Designing a minibinder against ribonuclease VapC

The target was ribonuclease VapC from Cyanobacteriota.

Target sequence: MYLLDTNVCIALMKGDRRAALQFNRVFPQCYTTSIVVAELYKGVFGSQQIQRNLQALEELTTYLTVESFDLTAAEEFGRIQAELKQLGRPTGEIDALIAAVARSRSAILVTNNTRHFENIAHLQLEDWLKL

Starting binder sequence: QSSLANMNAEEAEKFKKYLRVLFKRAKEGAGGDKDALEALEALFEDLENAGSDGKYLKIILKMLEEFVKELR

Modelled complex:
């Protein structure tokens, strides 16, 4: 299973060929999380082209499965934050929530910001925007 | 392990929604080229008639990808 982060979802909505190549290969295994969709809505309503960007986001959610942030992910978030505190390597709370969803489901987190997640143990990462 | 050839009905329906988005982009990229628009419409009808056949849907994706390459 492949969990797509915010920047990868944006790349798909813009028709980025690098993201599309990998997405087409593994389509039925791809999903995102409600945390990512929340970030996407924040970007939409802060943009200069709200109606156009809202349409693109609504289209994305018709073909990309959106997983809820559930109690299993909530427990995993707590474990991740404790682990990072022990390492002295804090990460942003949004990144930790996304990582918690991915790790709770043993999913590959697809991100172009692998440095944001590199200190989180037992989390597989892929970068679809790297050549 | 799900693949394009082995999609269940729910996965195939989502994949058809994705392909419809790609067709919309391809039609925008064709502009006023009537021959390109006619070819895209024919392939779009194949999509709408494909049902949940993952192998056929994968062929439609490949044909659309090759068509878009030739528009450039």
């Amino acid at each position: 299973m492949y969990l797509l982060d915010t920047n990868v979802c944006i790349a798909l909505m813009k028709g980025d060929r690098r993201a599309a190549l990998q997405f087409n290969r593994v389509f039925p295994q791809c999903y995102t999380t409600s945390i990512v969709v929340a970030e996407l809505y924040k970007g939409v309503f802060g943009s200069q082209q709200i109606q156009r960007n809202l349409q693109a986001l609504e289209e994305l959610t018709t073909y990309l499965t959106v997983e809820s942030f559930d109690l299993t992910a909530a427990e995993e978030f707590g474990r991740i934050q404790a682990e990072l505190k022990q390492l002295g390597r804090p990460t942003g709370e949004i990144d930790a929530l996304i990582a918690a969803v991915a790790r709770s489901r043993s999913a590959i987190l697809v991100t172009n910001n692998t440095r944001h997640f590199e200190n989180i143990a037992h989390l597989q990462l892929e970068d679809w925007l790297k050549l | 392990q799900s693949s394009l050839a082995n999609m269940n009905a729910e996965e195939a329906e989502k994949f058809k929604k994705y392909l419809r988005v790609l067709f919309k982009r391809a039609k925008e990229g064709a502009g006023g080229d009537k021959d390109a628009l006619e070819a895209l419409e024919a392939l779009f009808e194949d999509l709408e008639n494909a049902g949940s056949d993952g192998k056929y849907l994968k062929i439609i994706l490949k044909m659309l990808e090759e068509f878009v390459k030739e528009l450039r």

All structures and effects on binding described here were predicted by a computer model, not measured.

Round 1 introduced K17A and R72Q into the binder, and the pair appeared inconsequential for predicted binding. In the first helix, binder K17 had rested against target T62, whereas the short alanine only grazed target T62 and Y63. At the binder's tail, Q72 gained a hydrogen bond to target R17. These effects may have been small or may have cancelled, and the starting design remained the parent sequence.

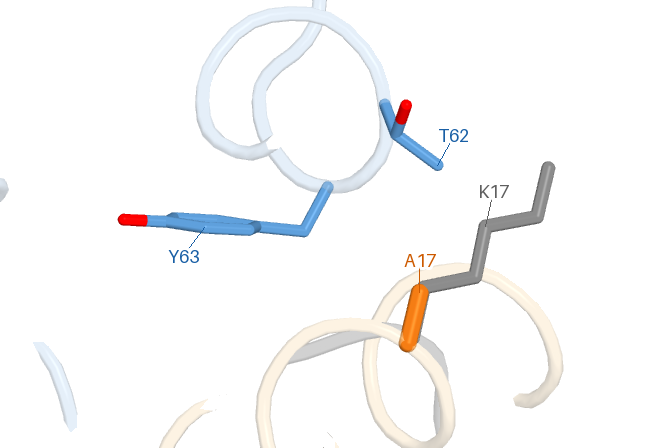
K17A near target T62 and Y63, with the old side chain in gray, the new one in orange and target residues in blue. In every panel, a dashed line is a polar contact in that particular model; the text goes by what most predictions agree on, which may be fewer bonds.

Round 2 tried S2E and E11D, which, according to the model, likely diminished binding. In the binder's opening loop, S2 had touched target P28 and made a backbone hydrogen bond to target Q29, and glutamate kept neither contact. Shortening binder E11 to aspartate also left it almost out of reach of target P28. Both mutations were dropped.

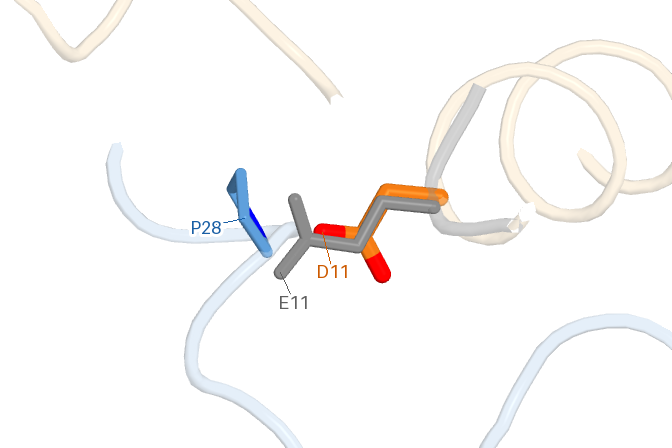
E11D beside target P28.

Round 3 combined R25F, K69D, E70A and R72Q, and our model suggested that they enhanced recognition of the target. Binder R25 had hydrogen bonded to the backbone of target L12 and M13, while the phenylalanine lay against target K14 and G15, where glycine's lack of a side chain can leave room for a ring. Binder D69, in the third helix, formed a new salt bridge with target R17, and binder Q72 hydrogen bonded to the same arginine. Binder position 70 had no lasting contact either way. The credit could not be divided, and all four entered the parent sequence.

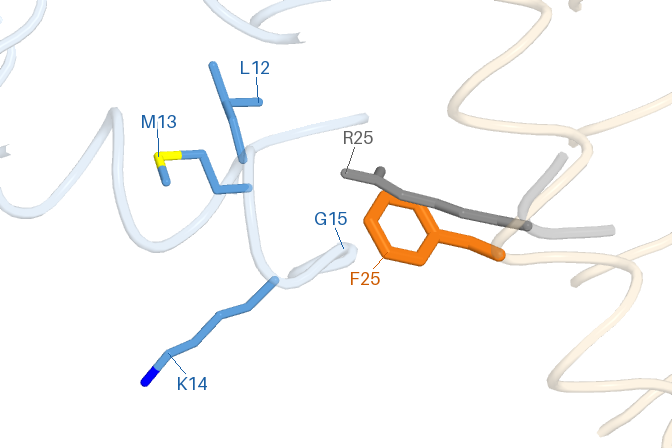
R25F alongside target L12, M13, K14 and G15.

Round 4 brought S2N, E11Q, K14R and K24R, and the modeled complex suggested tighter binding than with the parent sequence. Binder R14 stayed against target F27 and Y63 but lost the lysine's hydrogen bond to target T65, and binder R24 preserved a salt bridge with target E59. Binder position 2 let go of the target, binder L4 settled against target P28, and binder Q11 remained marginal. Arginine's flat, charged tip suits both aromatic rings and carboxylates, though the contacts did not clearly explain the gain. All four were carried forward.

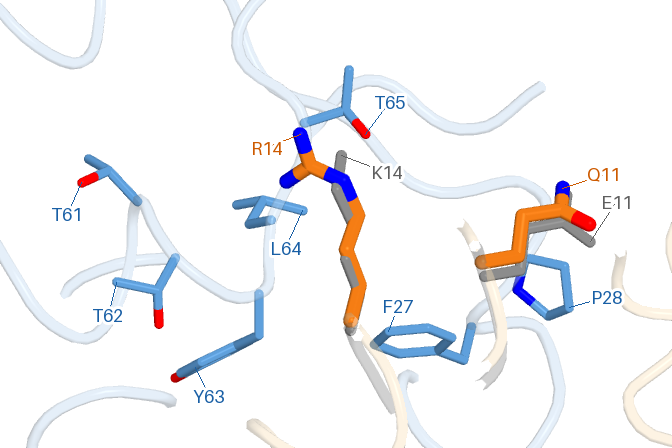
K14R and E11Q with target F27, P28 and the stretch from T61 to T65.

Round 5 made L61Q and E65S, which appeared detrimental to predicted binding. Both positions in the binder's third helix had engaged target N24, the leucine by packing and the glutamate through a hydrogen bond. Neither the polar glutamine nor the short serine held on. Binder L64 moved against target N24, apparently without making up the loss, and the parent sequence stood.

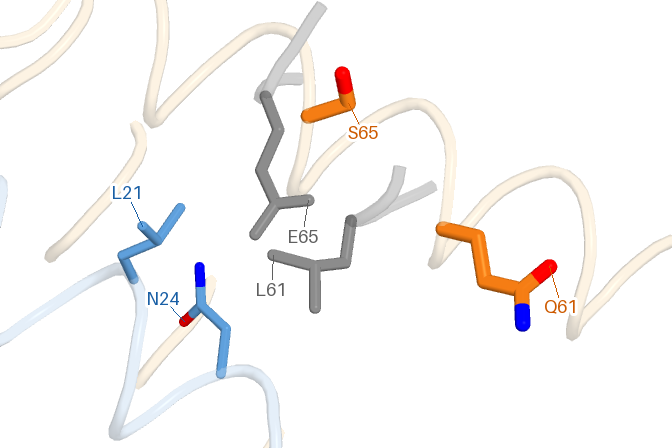
E65S and L61Q near target L21 and N24.

Round 6 tested S3V, R14K, Y18R and L61I, and by the model's account they likely diminished binding severely. The binder could no longer be placed reliably, so there were no new contacts to read. In the parent sequence, binder Y18 had nestled among target F23, N24, F27 and Y63 and hydrogen bonded to that asparagine. Putting a charge into such aromatic surroundings was a plausible cause, though it was not tested alone. The set was discarded.

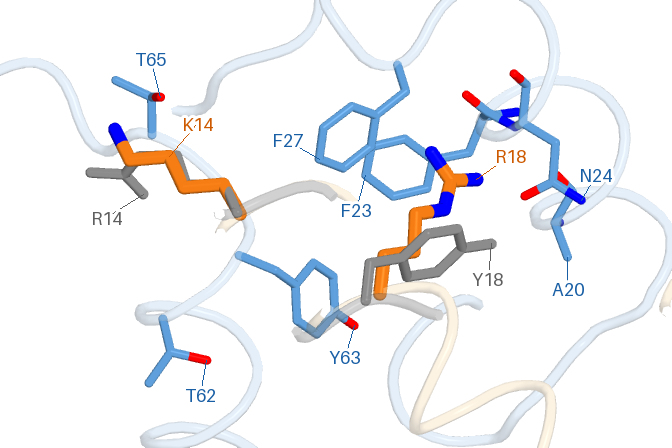
Y18R and R14K, laid onto the earlier design's pose, near target F23, N24, F27, Y63 and T65.

Round 7 paired K17Y with V68W, and our model suggested that this hindered recognition. Binder Y17 spread beyond target T62 to reach E59 and Y63, while binder W68 leaned on target R17, which the valine had only brushed. However, binder R14 left target F27 and hydrogen bonded to target T65. The added bulk may have disturbed existing packing, and neither mutation was kept.

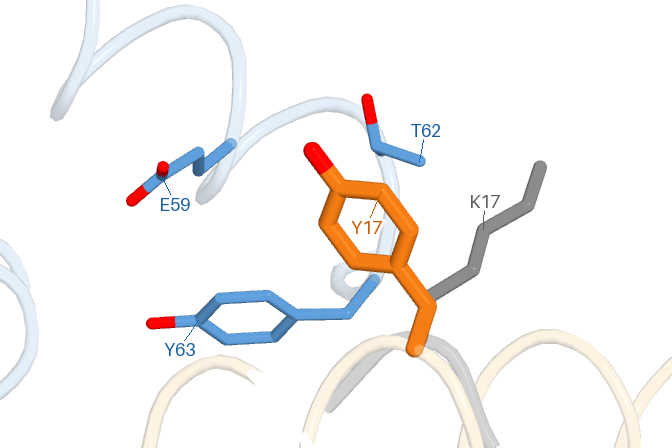
K17Y with target E59, T62 and Y63.

Round 8 tried V21Y with V68W, and the modeled complex pointed to much looser binding than with the parent sequence. Binder V21 had fitted against target E59 and Y63. The tyrosine kept those neighbors and reached target M13, hydrogen bonding to its backbone, while the tryptophan again met target R17. Since V68W had accompanied a smaller loss in round 7, the likely extra problem was a large ring in a space suited to valine. The parent sequence was retained.

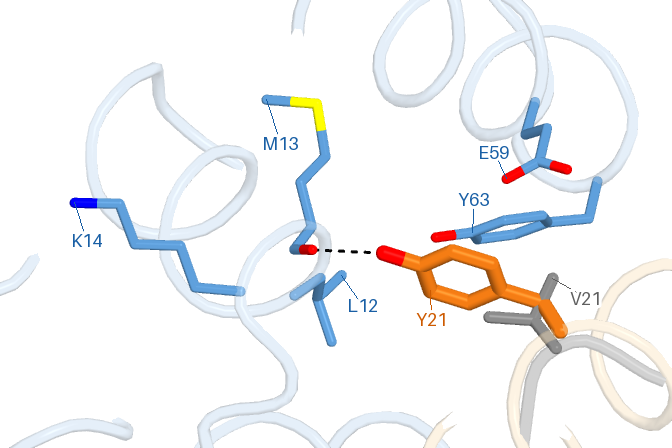
V21Y among target L12, M13, K14, E59 and Y63.

Round 9 introduced A9L, K17P, L22E and L61V, which appeared to harm predicted binding. Binder P17 still touched target T62, and binder V61 still touched target N24, while binder positions 9 and 22 had little or no contact before or after. Yet binder Y18 lost target F27, and binder V21 lost target Y63. Proline interrupts helical hydrogen bonding, so it may have distorted this stretch of the first helix. None of the four was adopted.

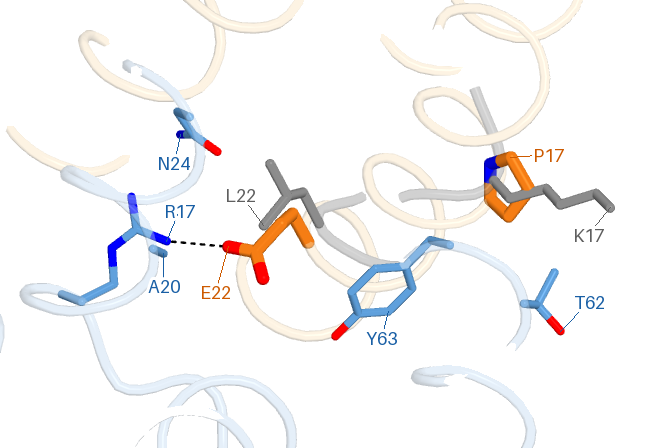
K17P and L22E with target R17, A20, N24, T62 and Y63.

Round 10 combined R24P, F25M, L61K and D69A, and the model indicated that binding likely fell sharply. No dependable complex emerged. The mutations removed the charges that had paired with target E59 and R17, took away the ring beside target K14 and G15, and replaced the leucine at target N24 with a charged residue. Any of these, or the proline within a helix, could have contributed, and all were dropped.

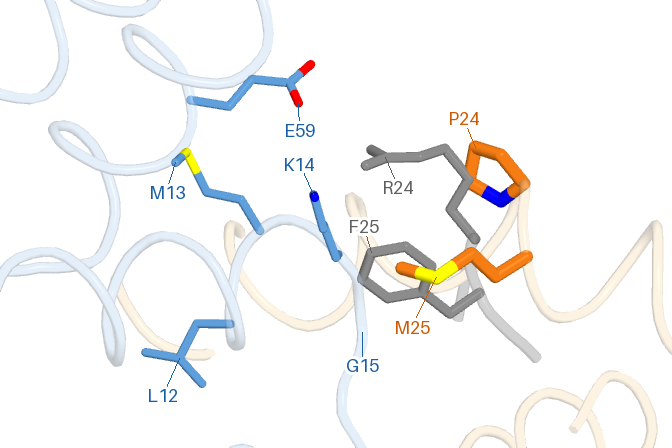
F25M and R24P with target L12 through G15 and E59.

Round 11 made F15V, Y18T, L61V and E65D, which our model suggested greatly hindered recognition. Again the binder's position was uncertain. Binder F15 and Y18 had both covered target F27, and binder L61 and E65 had met target N24. Every replacement was smaller, so the binder may have been unable to reach that surface. Valine and threonine also tend to be poor helix formers. The parent sequence was unchanged.

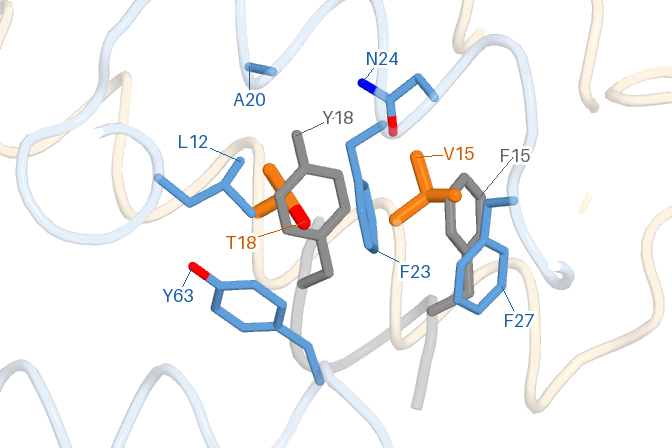
Y18T and F15V near target F23, N24, F27 and Y63.

Round 12 tested Y18R and D69E, and the modeled complex implied far weaker binding than with the parent sequence. Binder E69 preserved the salt bridge with target R17. Binder R18 still touched target F23, F27 and Y63 and hydrogen bonded to target N24 and Y63, but it no longer packed against the asparagine, which also lost its hydrogen bond with binder E65. Arginine thus seemed a poor substitute for the tyrosine ring despite reaching the same residues. The pair was set aside.

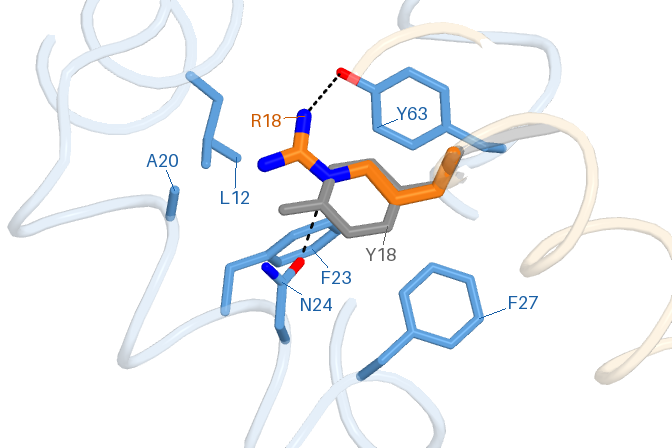
Y18R among target F23, N24, F27 and Y63.

Round 13 brought F15M and V21K, which appeared highly detrimental to predicted binding. Binder M15 maintained the contact with target F27. Binder K21 stayed against target E59 and Y63 and added hydrogen bonds to target Y63 and the backbone of target L12. Partly burying a charge can cost more than such bonds repay, although losing the ring at binder position 15 may also have mattered. Neither mutation was carried forward.

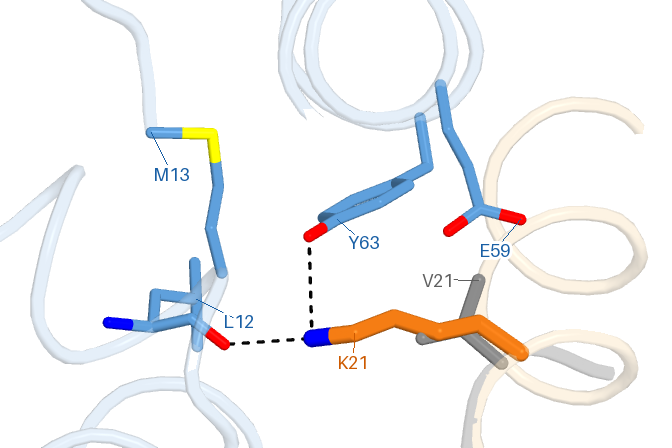
V21K with target L12, M13, E59 and Y63.

Round 14 tried F15L, V21I, L22Y and F25D, and judging from the model, they likely reduced binding a great deal. Binder L15 and I21 kept their predecessors' partners, and binder Y22, like the leucine, only skimmed target N24. Binder D25 lost the ring's contact with target K14 and G15, while binder R14 and Y18 both slipped off target F27. Poorer packing at both patches probably contributed, and the set was rejected.

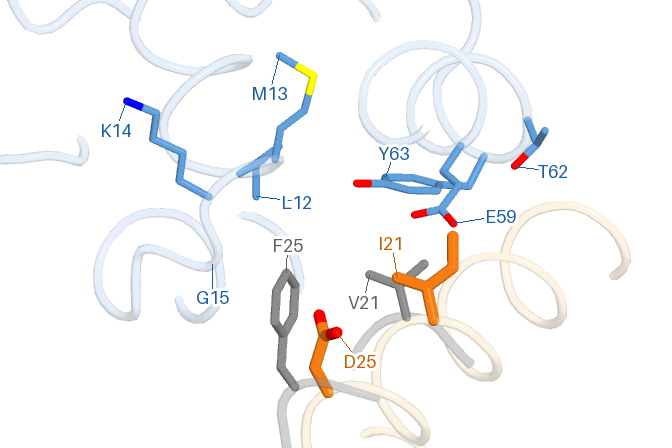
V21I and F25D near target K14, G15, E59 and Y63.

Round 15 paired N2A with E65K, and our model suggested that recognition suffered. Binder position 2 had no stable contact before or after, but binder K65 lost the glutamate's hydrogen bond to target N24. Binder Y18, L61 and D69 also parted from target F27, N24 and R17, respectively, and binder D35 came near the similarly charged target D16. The charge reversal may have shifted the whole binder. The parent sequence stayed as it was.

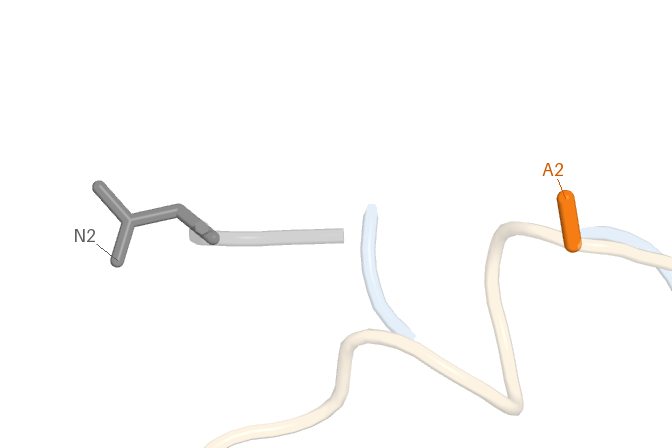
N2A, with the old binder laid onto the new pose and no target residue close enough to draw.

Round 16 introduced A5E and G29E, and the modeled complex suggested tighter binding than with the parent sequence. Binder position 5, in the opening loop, made no lasting contact with either side chain. In the first helix, binder G29 had also made none, but glutamate formed a salt bridge with target R17. That pairing, perhaps helped by replacing a flexible glycine in a helix, was the likeliest explanation, though it was not isolated. Both mutations joined the parent sequence.

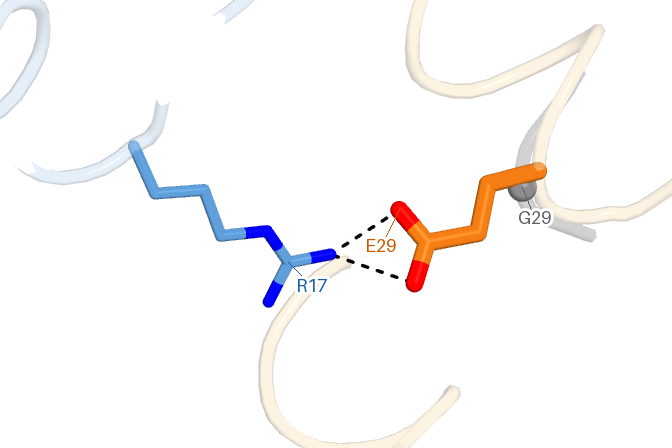
G29E beside target R17.

Round 17 made Y18V and Q72D, which appeared severely damaging to predicted binding. The model found no reliable arrangement for the complex. Binder Q72 had by then only grazed target R17, whereas binder Y18 had sat in the middle of the aromatic patch. Valine offers neither a ring nor a hydroxyl, making it the more probable cause. Both mutations were discarded.

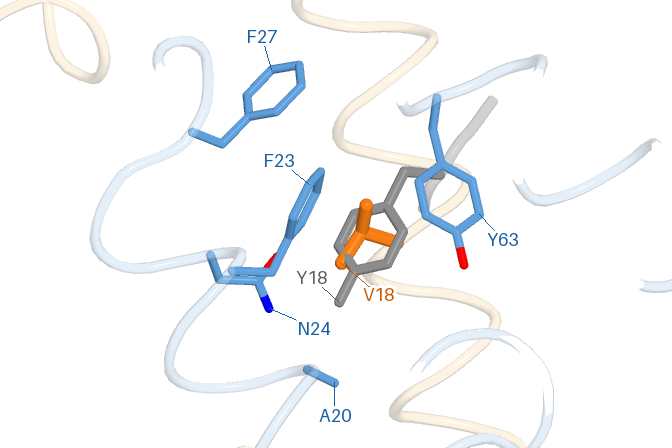
Y18V with target A20, F23, N24, F27 and Y63.

Round 18 tested S3V and K16Q, which the model indicated likely had little effect on binding. Binder V3 sat more fully against target P28 than the serine had, but binder L4 lost that proline and binder M7 lost target F27. Binder position 16 remained without a regular partner. The loop seemed simply to trade contacts, and the parent sequence was kept.

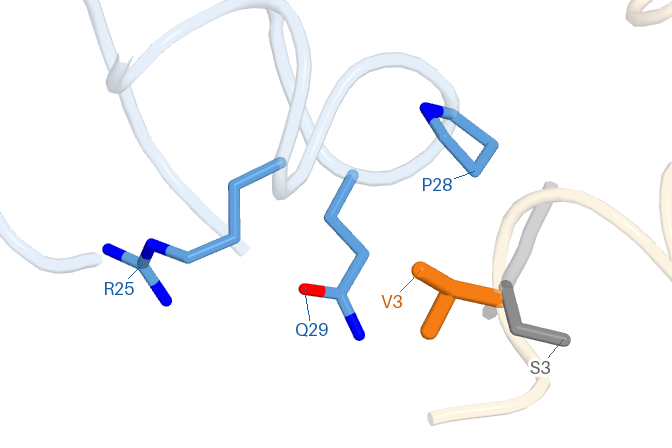
S3V near target R25, P28 and Q29.

The best design came from round 16 and was predicted to bind far better than the start, with a confidently modeled interface. It carried S2N, A5E, E11Q, K14R, K24R, R25F, G29E, K69D, E70A and R72Q.

Final binder sequence: QNSLENMNAEQAERFKKYLRVLFRFAKEEAGGDKDALEALEALFEDLENAGSDGKYLKIILKMLEEFVDALQ

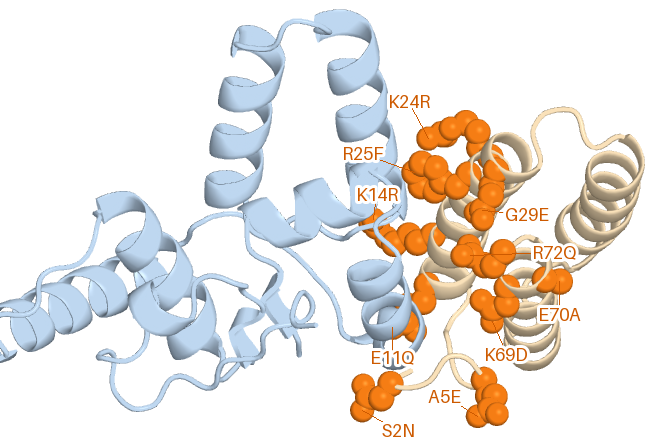
The whole final complex, with the target in pale blue, the binder in pale orange and side chains that differ from the start as orange spheres.

Overall, the predictions favored a binder whose first helix covered the target's aromatic patch of F23, F27 and Y63, using tyrosine at binder position 18, phenylalanine at 15, a long side chain such as arginine at 14 and a compact valine at 21. Around that center, they favored binder F25 against target K14 and G15, and binder L61 and E65 at target N24. Complementary charges completed the interface, with binder R24 facing target E59 and an acid facing target R17, a role filled first by binder D69 and in the final complex by binder E29. The binder's opening loop covered target P28 and tolerated some variation.

The predictions argued most strongly against replacing binder Y18, since every variant that did so fared far worse. They also disfavored variants with larger or charged residues at binder position 21, no ring at 15, proline in the first helix, or substitutes for binder F25, L61 or E65. Because mutations always came in groups, these preferences were inferences, but extra contacts alone were repeatedly not enough to improve predicted binding.